# Editing a two-helix minibinder against a bacterial PTS EIIA domain

The starting design was a 65-residue minibinder that laid two helices against a bacterial PTS EIIA type-2 domain-containing protein.

Target sequence: MQVCDILTAHQVSVASEQEGVVRSKADALRRLAALLATGQQGVKSEDIERVLAERERLQSTGVGSGVAIPHGAMEGVERLIGAVLLCPKPIDFDAIDGAPVSILVAVIGPKRATGEHLKTLARISRLLRDETFRRRLLGASTGRAAFELIAAEEGRSVS

Starting binder: SFEFFFEEEEEEEEDEEDLKENLKALEEALLALIGNGKKSKEVKKKFKKMLKFIIKDYFKFYQEQ

The two are predicted to dock like this:
């Protein structure tokens, strides 16, 4: 499963000055929850936000290199869903390496999709380990442009 | 259906091996994101804690089986 398989262009957002800068970790989780809820039947953004926030409180999912991978599992979700929030103005996310975060990729899945969830988180992390790709991604002016960059990178890098 | 009966036994074994592979891949990918510098004792502790909670969230399903 590729990262772009759990996304549409509607789940990818660039939080520019024009679109509204993300101001805090809590704001980021709220926006990610709204993106994840887009197009989902029977799943409320507020419930997704709670799931993401509860997981974050245990140990931040801000890993390093400006990347965070908020995630969780919840009832009523039938397949993995993803969202990407890009913050050209990085935010404090309590990341493990102490750096501010500019790229957030969130994943919500069914409680019974353990293997697929882990594989997807690993694939996100491998995609984002490349500094050149992170720079290109952060240069995108729109969510659609960013989504197309992700899809293109996976199409060329798929073995 | 009778076909599901045979697949249950094989799926349990394959699911455990797939889970171990996926966890290993995730750990390697996350370590690459933390970067090349020396990892302090505090960074190593936070990383293990993050993995522990990823594992714990997904292993609740196994405990209920």
């Amino acid at each position: 499963m590729q990262v772009c398989d759990i996304l549409t262009a509607h789940q990818v957002s660039v939080a520019s000055e024009q679109e509204g800068v993300v101001r805090s970790k809590a704001d980021a989780l709220r926006r990610l929850a709204a993106l994840l809820a887009t197009g989902q039947q029977g799943v409320k953004s507020e419930d997704i936000e709670r799931v993401l926030a509860e997981r974050e409180r245990l140990q931040s999912t801000g890993v390093g290199s400006g990347v965070a991978i908020p995630h969780g599992a919840m009832e009523g979700v039938e397949r993995l869903i993803g969202a990407v929030l890009l913050c050209p103005k990085p935010i404090d996310f309590d990341a493990i390496d102490g750096a501010p975060v500019s790229i957030l990729v969130a994943v919500i899945g069914p409680k019974r999709a353990t293997g697929e969830h882990l594989k997807t988180l690993a694939r996100i992390s491998r995609l984002l380990r490349d500094e050149t790709f992170r720079r290109r991604l952060l240069g995108a002016s729109t969510g659609r442009a960013a989504f197309e960059l992700i899809a293109a990178e996976e199409g060329r890098s798929v073995s | 259906s009778f076909e599901f009966f045979f697949e249950e036994e094989e799926e349990e074994e394959e699911d455990e091996e797939d889970l171990k592979e996926n966890l290993k891949a995730l750990e390697e990918a996350l370590l690459a994101l933390i970067g090349n510098g020396k990892k302090s004792k505090e960074v190593k502790k936070k990383f293990k804690k993050m993995l522990k909670f990823i594992i714990k969230d997904y292993f609740k399903f196994y405990q209920e089986q």

Binder helix 1 presented L23, L26, L30 and L33 to a largely hydrophobic surface around target L118, L121, V63 and L128. Helix 2 ran from target I96 past R55 to T114 and H117. Every structure and binding outcome here is a prediction, with no experimental measurement behind it. All edits were to the binder, and "the parent" means the best design at that point.

## The helix 2 end and the helix 1 face

The first mutant, L19A with A25D and Y58T, was predicted to bind about as well as the parent. D25 formed a salt bridge with target R126, while T58 gave up tyrosine's hold on target T114 and H117 for contact with L118. Position 19 stayed marginal. A gain may have offset a loss, and the parent was retained.

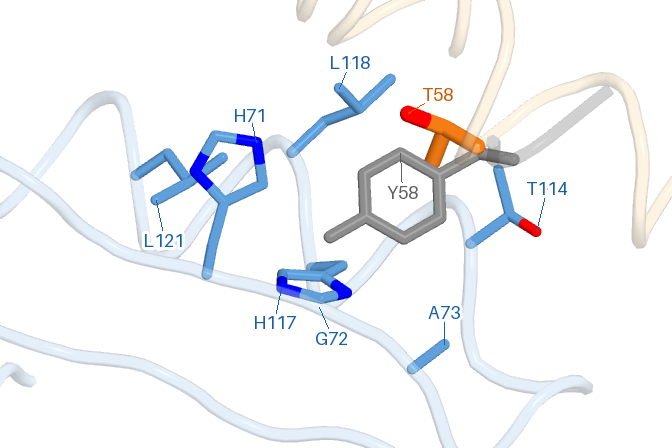
Y58T near target T114, H117 and L118, with the old side chain gray, the new one orange and target residues blue. Throughout, dashed lines are the polar contacts of just the one model drawn; some don't hold up in repeat predictions, and the text doesn't count them.

A29V, F61R and Q65M together weakened predicted binding. V29 extended its reach to target R126 and R129, R61 moved from target R112 to A73 and K111, and M65 picked up R112. However, binder I34 left target V63, and binder M50 lost its backbone hydrogen bond to target R55. No single edit can be blamed.

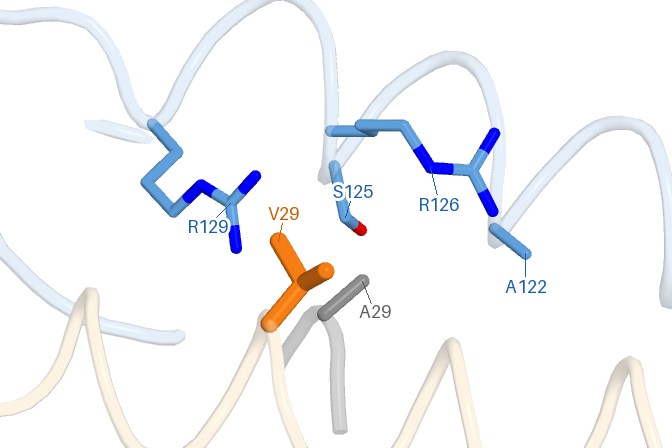
A29V beside target S125, R126 and R129.

E10V made no real difference to predicted binding. Neither side chain at this loop position had lasting contact with the target, which probably explains the indifference.

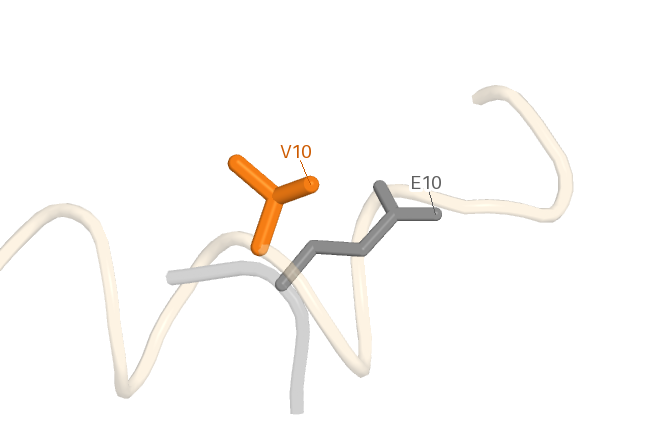
E10V, with the old binder overlaid on the new pose and no target residue close enough to draw.

With L30Y, predicted binding again stayed level. Tyrosine kept leucine's contact with target V63 and also reached I69, L121 and S125. There was evidently room for a ring, but touching more of the target brought no advantage.

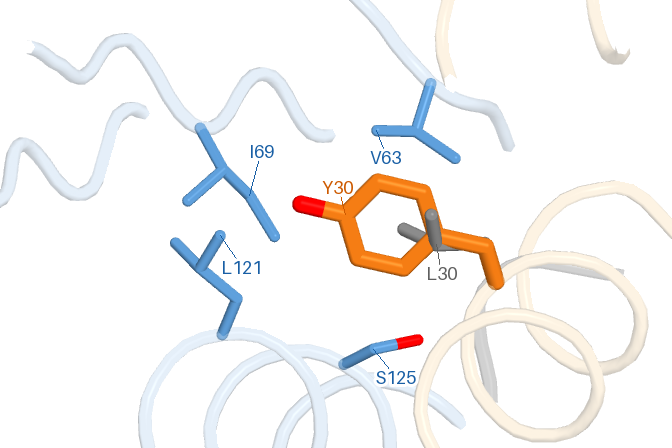
L30Y among target V63, I69, L121 and S125.

The mutant carrying L23Y, K46G and M50I was predicted to bind more weakly. Y23 only grazed target L118, and glycine removed the side chain that had lain against target Q59 and I96. I50 still met target V63 and I96 but lacked the backbone hydrogen bond to R55. Thinner packing on both helices is a plausible cause.

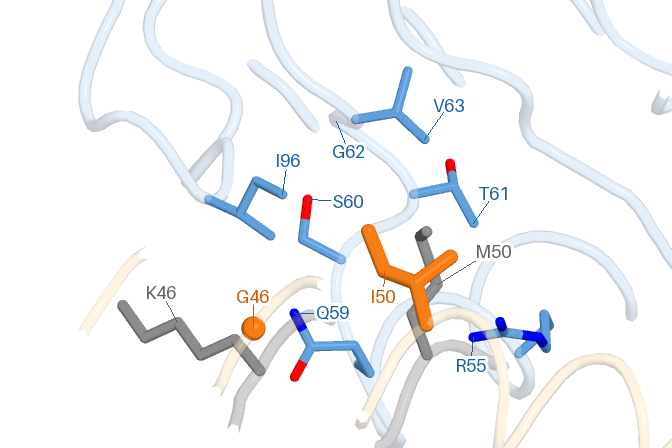
M50I and K46G near target R55, Q59, V63 and I96.

L26Y alone also gave weaker predicted binding. Tyrosine touched target L121 and A122 just as leucine had, while binder L33 and M50 lost backbone hydrogen bonds to target S65 and R55, respectively. This ring may have disturbed the fit without finding a new partner of its own.

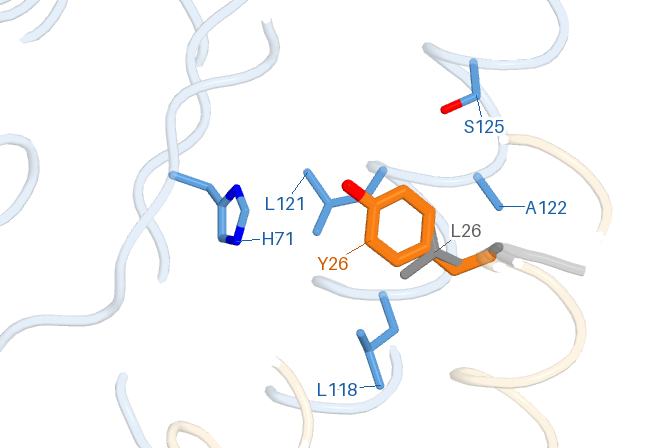
L26Y facing target L121, A122 and S125.

Y58L left predicted binding essentially unchanged. Leucine could not hydrogen-bond to target H117, but it rested against H117 and L118 and kept the backbone bond to T114. The tyrosine hydroxyl therefore seemed dispensable in the starting design, which remained the parent.

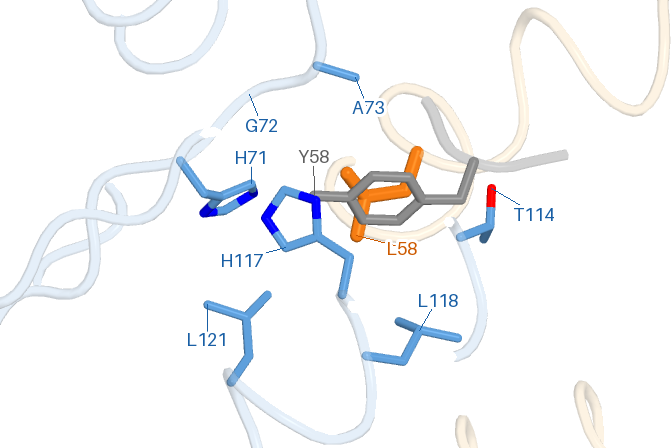
Y58L beside target T114, H117 and L118.

## Around target S125, D94 and R55

Combining L26W, K46R and F61L gave a mutant predicted to bind more tightly, and it became the parent. W26 added contacts with target H71 and L118 and a hydrogen bond to S125, a good match for a broad indole ring with an NH donor. R46 formed a salt bridge with target D94 and hydrogen bonds to the backbone of D94 and A95, which lysine had not. L61 traded target R112 for A73 and T114. The credit belongs to the set, since none was tested alone.

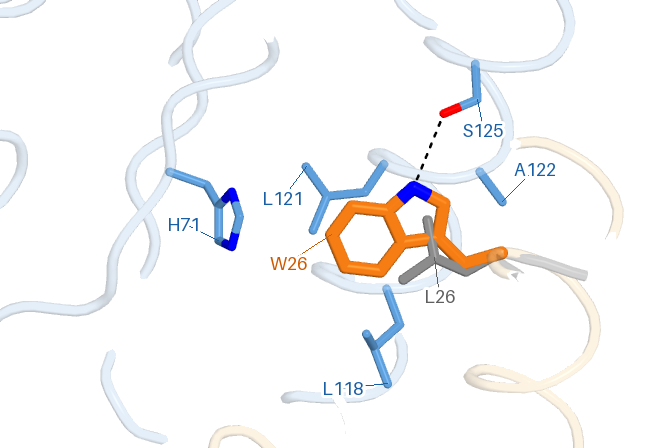
L26W among target H71, L118, L121, A122 and S125.

D57E tightened predicted binding further and was carried forward. In the parent, aspartate had scarcely reached target R55. Glutamate, one methylene longer, lay along R55, formed a salt bridge with it and hydrogen-bonded to target H71. With the charge unchanged, reach is the likely explanation. Binder E14 and Q65 also gained contacts with target T114.

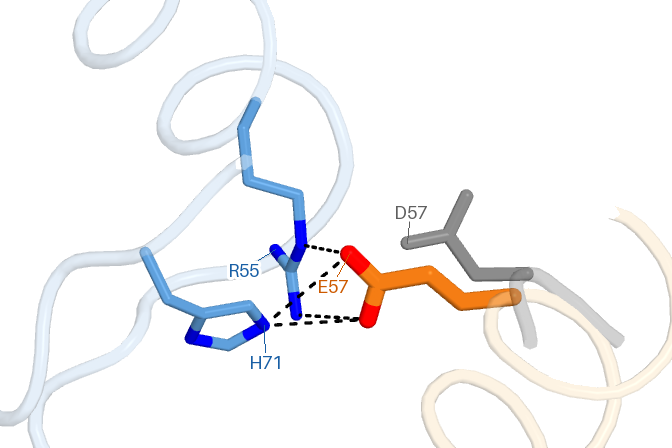
D57E with target R55 and H71.

Predicted binding fell sharply with A32S, F47D and E57D. S32 stayed against target R129, but the shortened residue 57 lost its bonds to target R55 and H71. D47 all but left target I96, a poor partner for a carboxylate. Undoing the previous edit probably explains part of the fall.

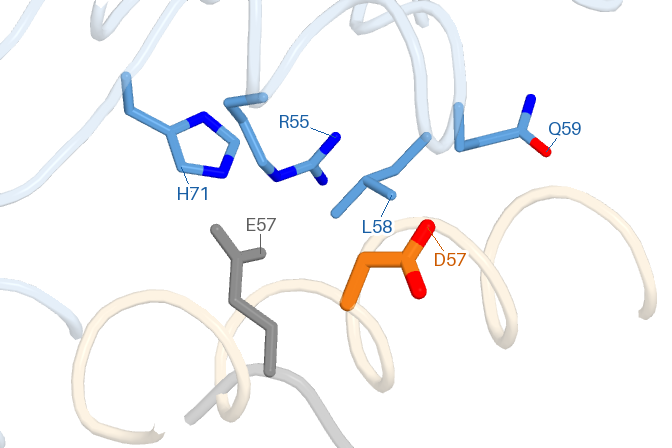
E57D near target R55, L58, Q59 and H71.

## The target's V63 and I96 patch and its surroundings

The A32Y, V43F and R46F mutant was predicted to bind far more weakly. Y32 still touched target R129, but F43 lost target D97. F46 settled against target Q59, V63 and I96, unable to reproduce arginine's bonds to D94 and A95. The binder shifted, suggesting that those polar links had helped position it.

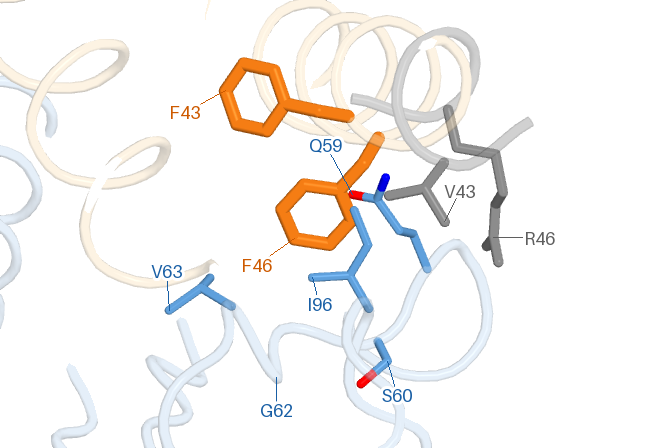
R46F and V43F near target Q59, V63 and I96, with the old binder overlaid on the new pose.

Much weaker predicted binding also followed N22D, M50Y and Q65I. D22 kept the same neighbours, and Y50 added target Q59 to V63 and I96. The clearest loss was at I65, which abandoned glutamine's contact with target R112 and hydrogen bonds to A113 and T114, although the other edits may have contributed.

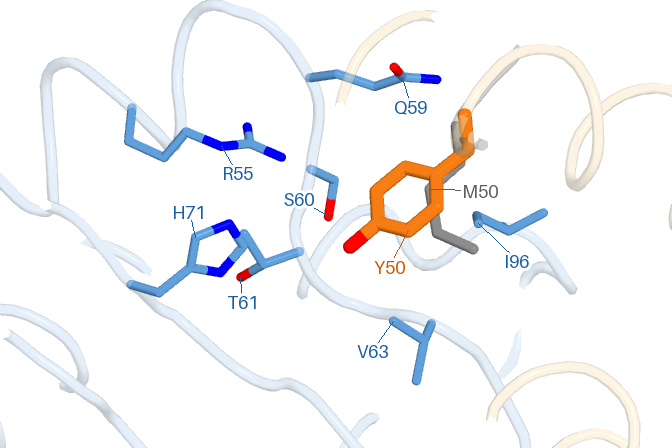
M50Y beside target Q59, V63 and I96.

W26M, F47L and F53K produced a large drop in predicted binding. M26 lost target L118 and the hydrogen bond to S125, while L47 still met target I96. K53 kept only target Q59, leaving R55 and L58, and its positive charge may have been unwelcome near that arginine.

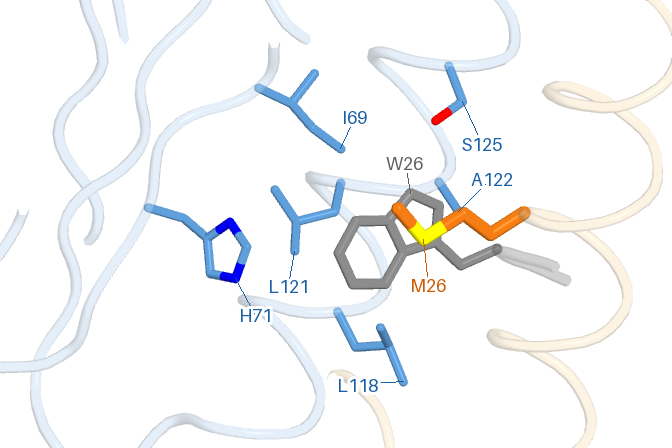
W26M facing target L118, L121, A122 and S125.

With L23N, L30H and L33M, the binder was expected to bind much more weakly. L33 had nestled among target V63, V67, S125, L128 and R129, whereas methionine retained only R129. N23 largely withdrew from target L118. H30 hydrogen-bonded to target S125 and the V63 backbone, apparently too little to replace the lost hydrophobic packing.

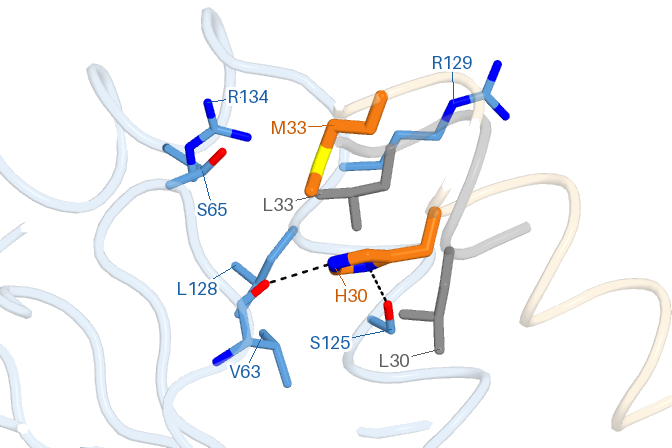
L33M and L30H near target V63, S125, L128 and R129, with the old binder overlaid on the new pose.

Y58H by itself greatly weakened predicted binding. The parent's tyrosine touched target H71, T114, H117, L118 and L121, and histidine kept only T114 and L118. Neighbouring binder E57 also lost its bonds to target R55 and H71. Leucine, and threonine in a combination, had been tolerated in the starting design, so either histidine was particularly unsuitable or the position mattered more in this parent.

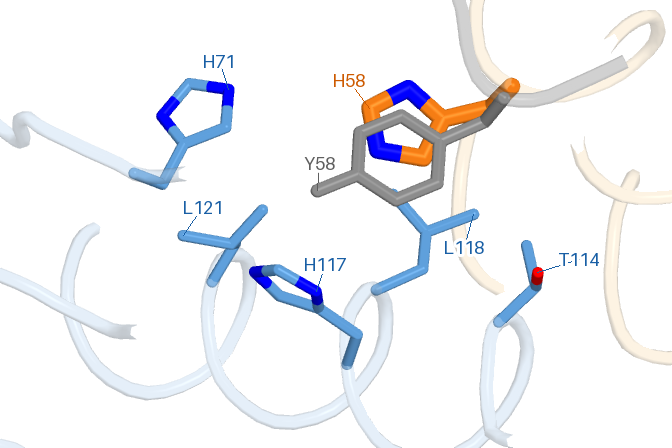
Y58H among target H71, T114, H117, L118 and L121.

The mutant with A29S, M50R and L61F was predicted to bind far more weakly. It could not be placed reliably on the target, so its contacts are unknown. M50 had rested on target V63 and I96, where burying a charge could be costly, but that is conjecture.

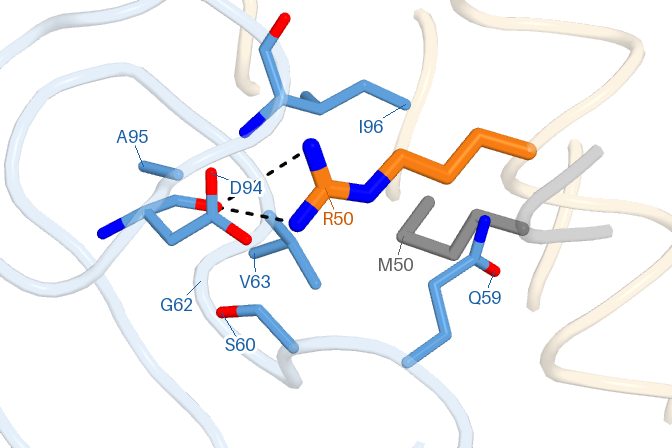
M50R with target Q59, V63 and I96.

F47L alone was enough for a steep loss in predicted binding. Both side chains touched target I96, so the local contacts do not explain it. Farther away, binder E14 lost target T114 and G115, and binder N22 lost target L118, hinting that phenylalanine helped seat the whole binder. This edit might also account for much of the earlier loss alongside W26M and F53K.

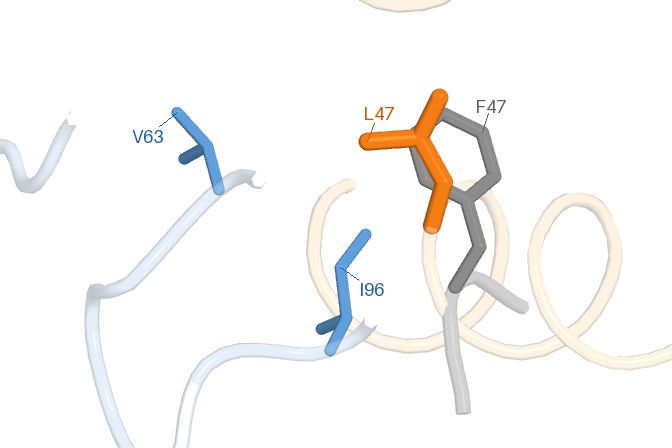
F47L next to target V63 and I96.

## The rim at target R129 and the middle of helix 2

A32D was predicted to bind on a par with the parent and was not kept. Aspartate added a salt bridge to target R129, which alanine had merely touched. At the rim, competition from water may leave such a pair with little net value.

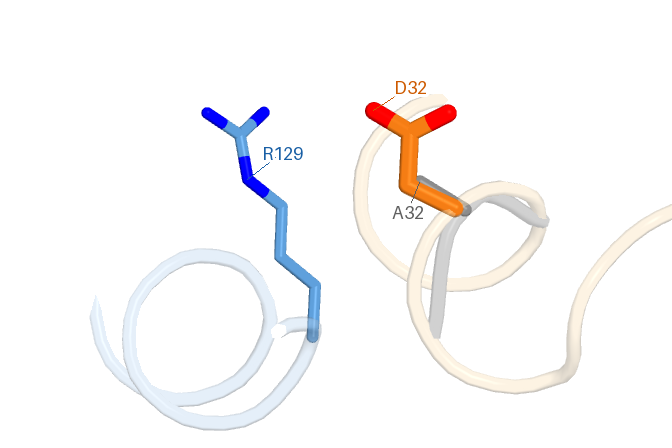
A32D beside target R129.

L23V, M50L and I54K made predicted binding much weaker. V23 still met target L118, while L50 exchanged target V63 for Q59. K54 brought a charge near target H71, H117, L118 and L121 without a firm partner. Binder E57 and Y58 both lost contact with target H71, so the lysine may have unsettled its neighbours.

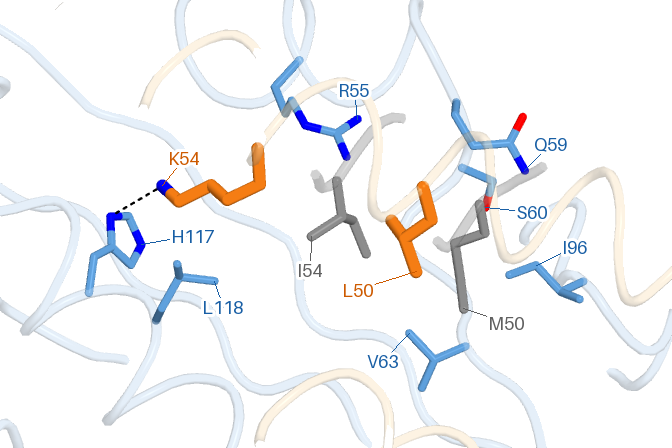
M50L and I54K near target Q59, V63, I96, H117 and L118.

## The interface as a whole

The best design carried L26W, K46R, D57E and F61L, and was predicted to bind far more tightly than the start.

Final binder: SFEFFFEEEEEEEEDEEDLKENLKAWEEALLALIGNGKKSKEVKKRFKKMLKFIIKEYFKLYQEQ

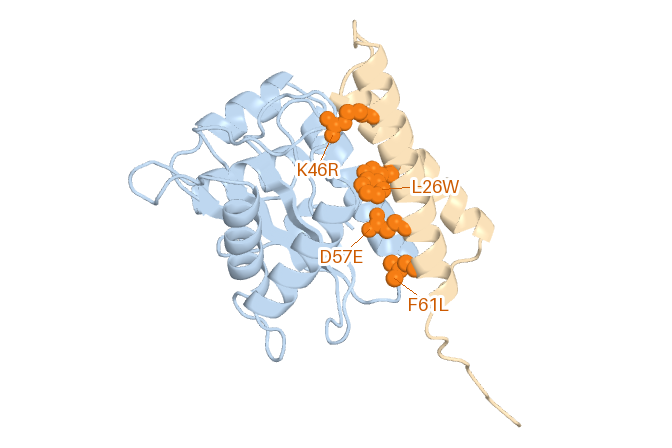
The final complex, with the target pale blue, the binder pale orange and side chains that differ from the start as orange spheres.

On binder helix 1, the predictions favored a hydrophobic face, with leucines at 23, 30 and 33 and a tryptophan at 26 that covered target L118, L121 and A122 while bonding to S125. On helix 2, they favored R46 against target D94, F47 and M50 over target I96, F53 beside target L58, a glutamate at 57 long enough for target R55 and H71, and Y58 against target H117 and L121. Binder Q65 added hydrogen bonds around target T114. Single edits directly supported F47, E57 and Y58, while the other preferences rested mainly on combinations.

The predictions argued against shrinking F47, placing histidine at 58 or tyrosine at 26 and, less directly, putting charges at 47, 50, 53 or 54. An extra salt bridge at the rim or a larger ring at 30 brought no predicted benefit.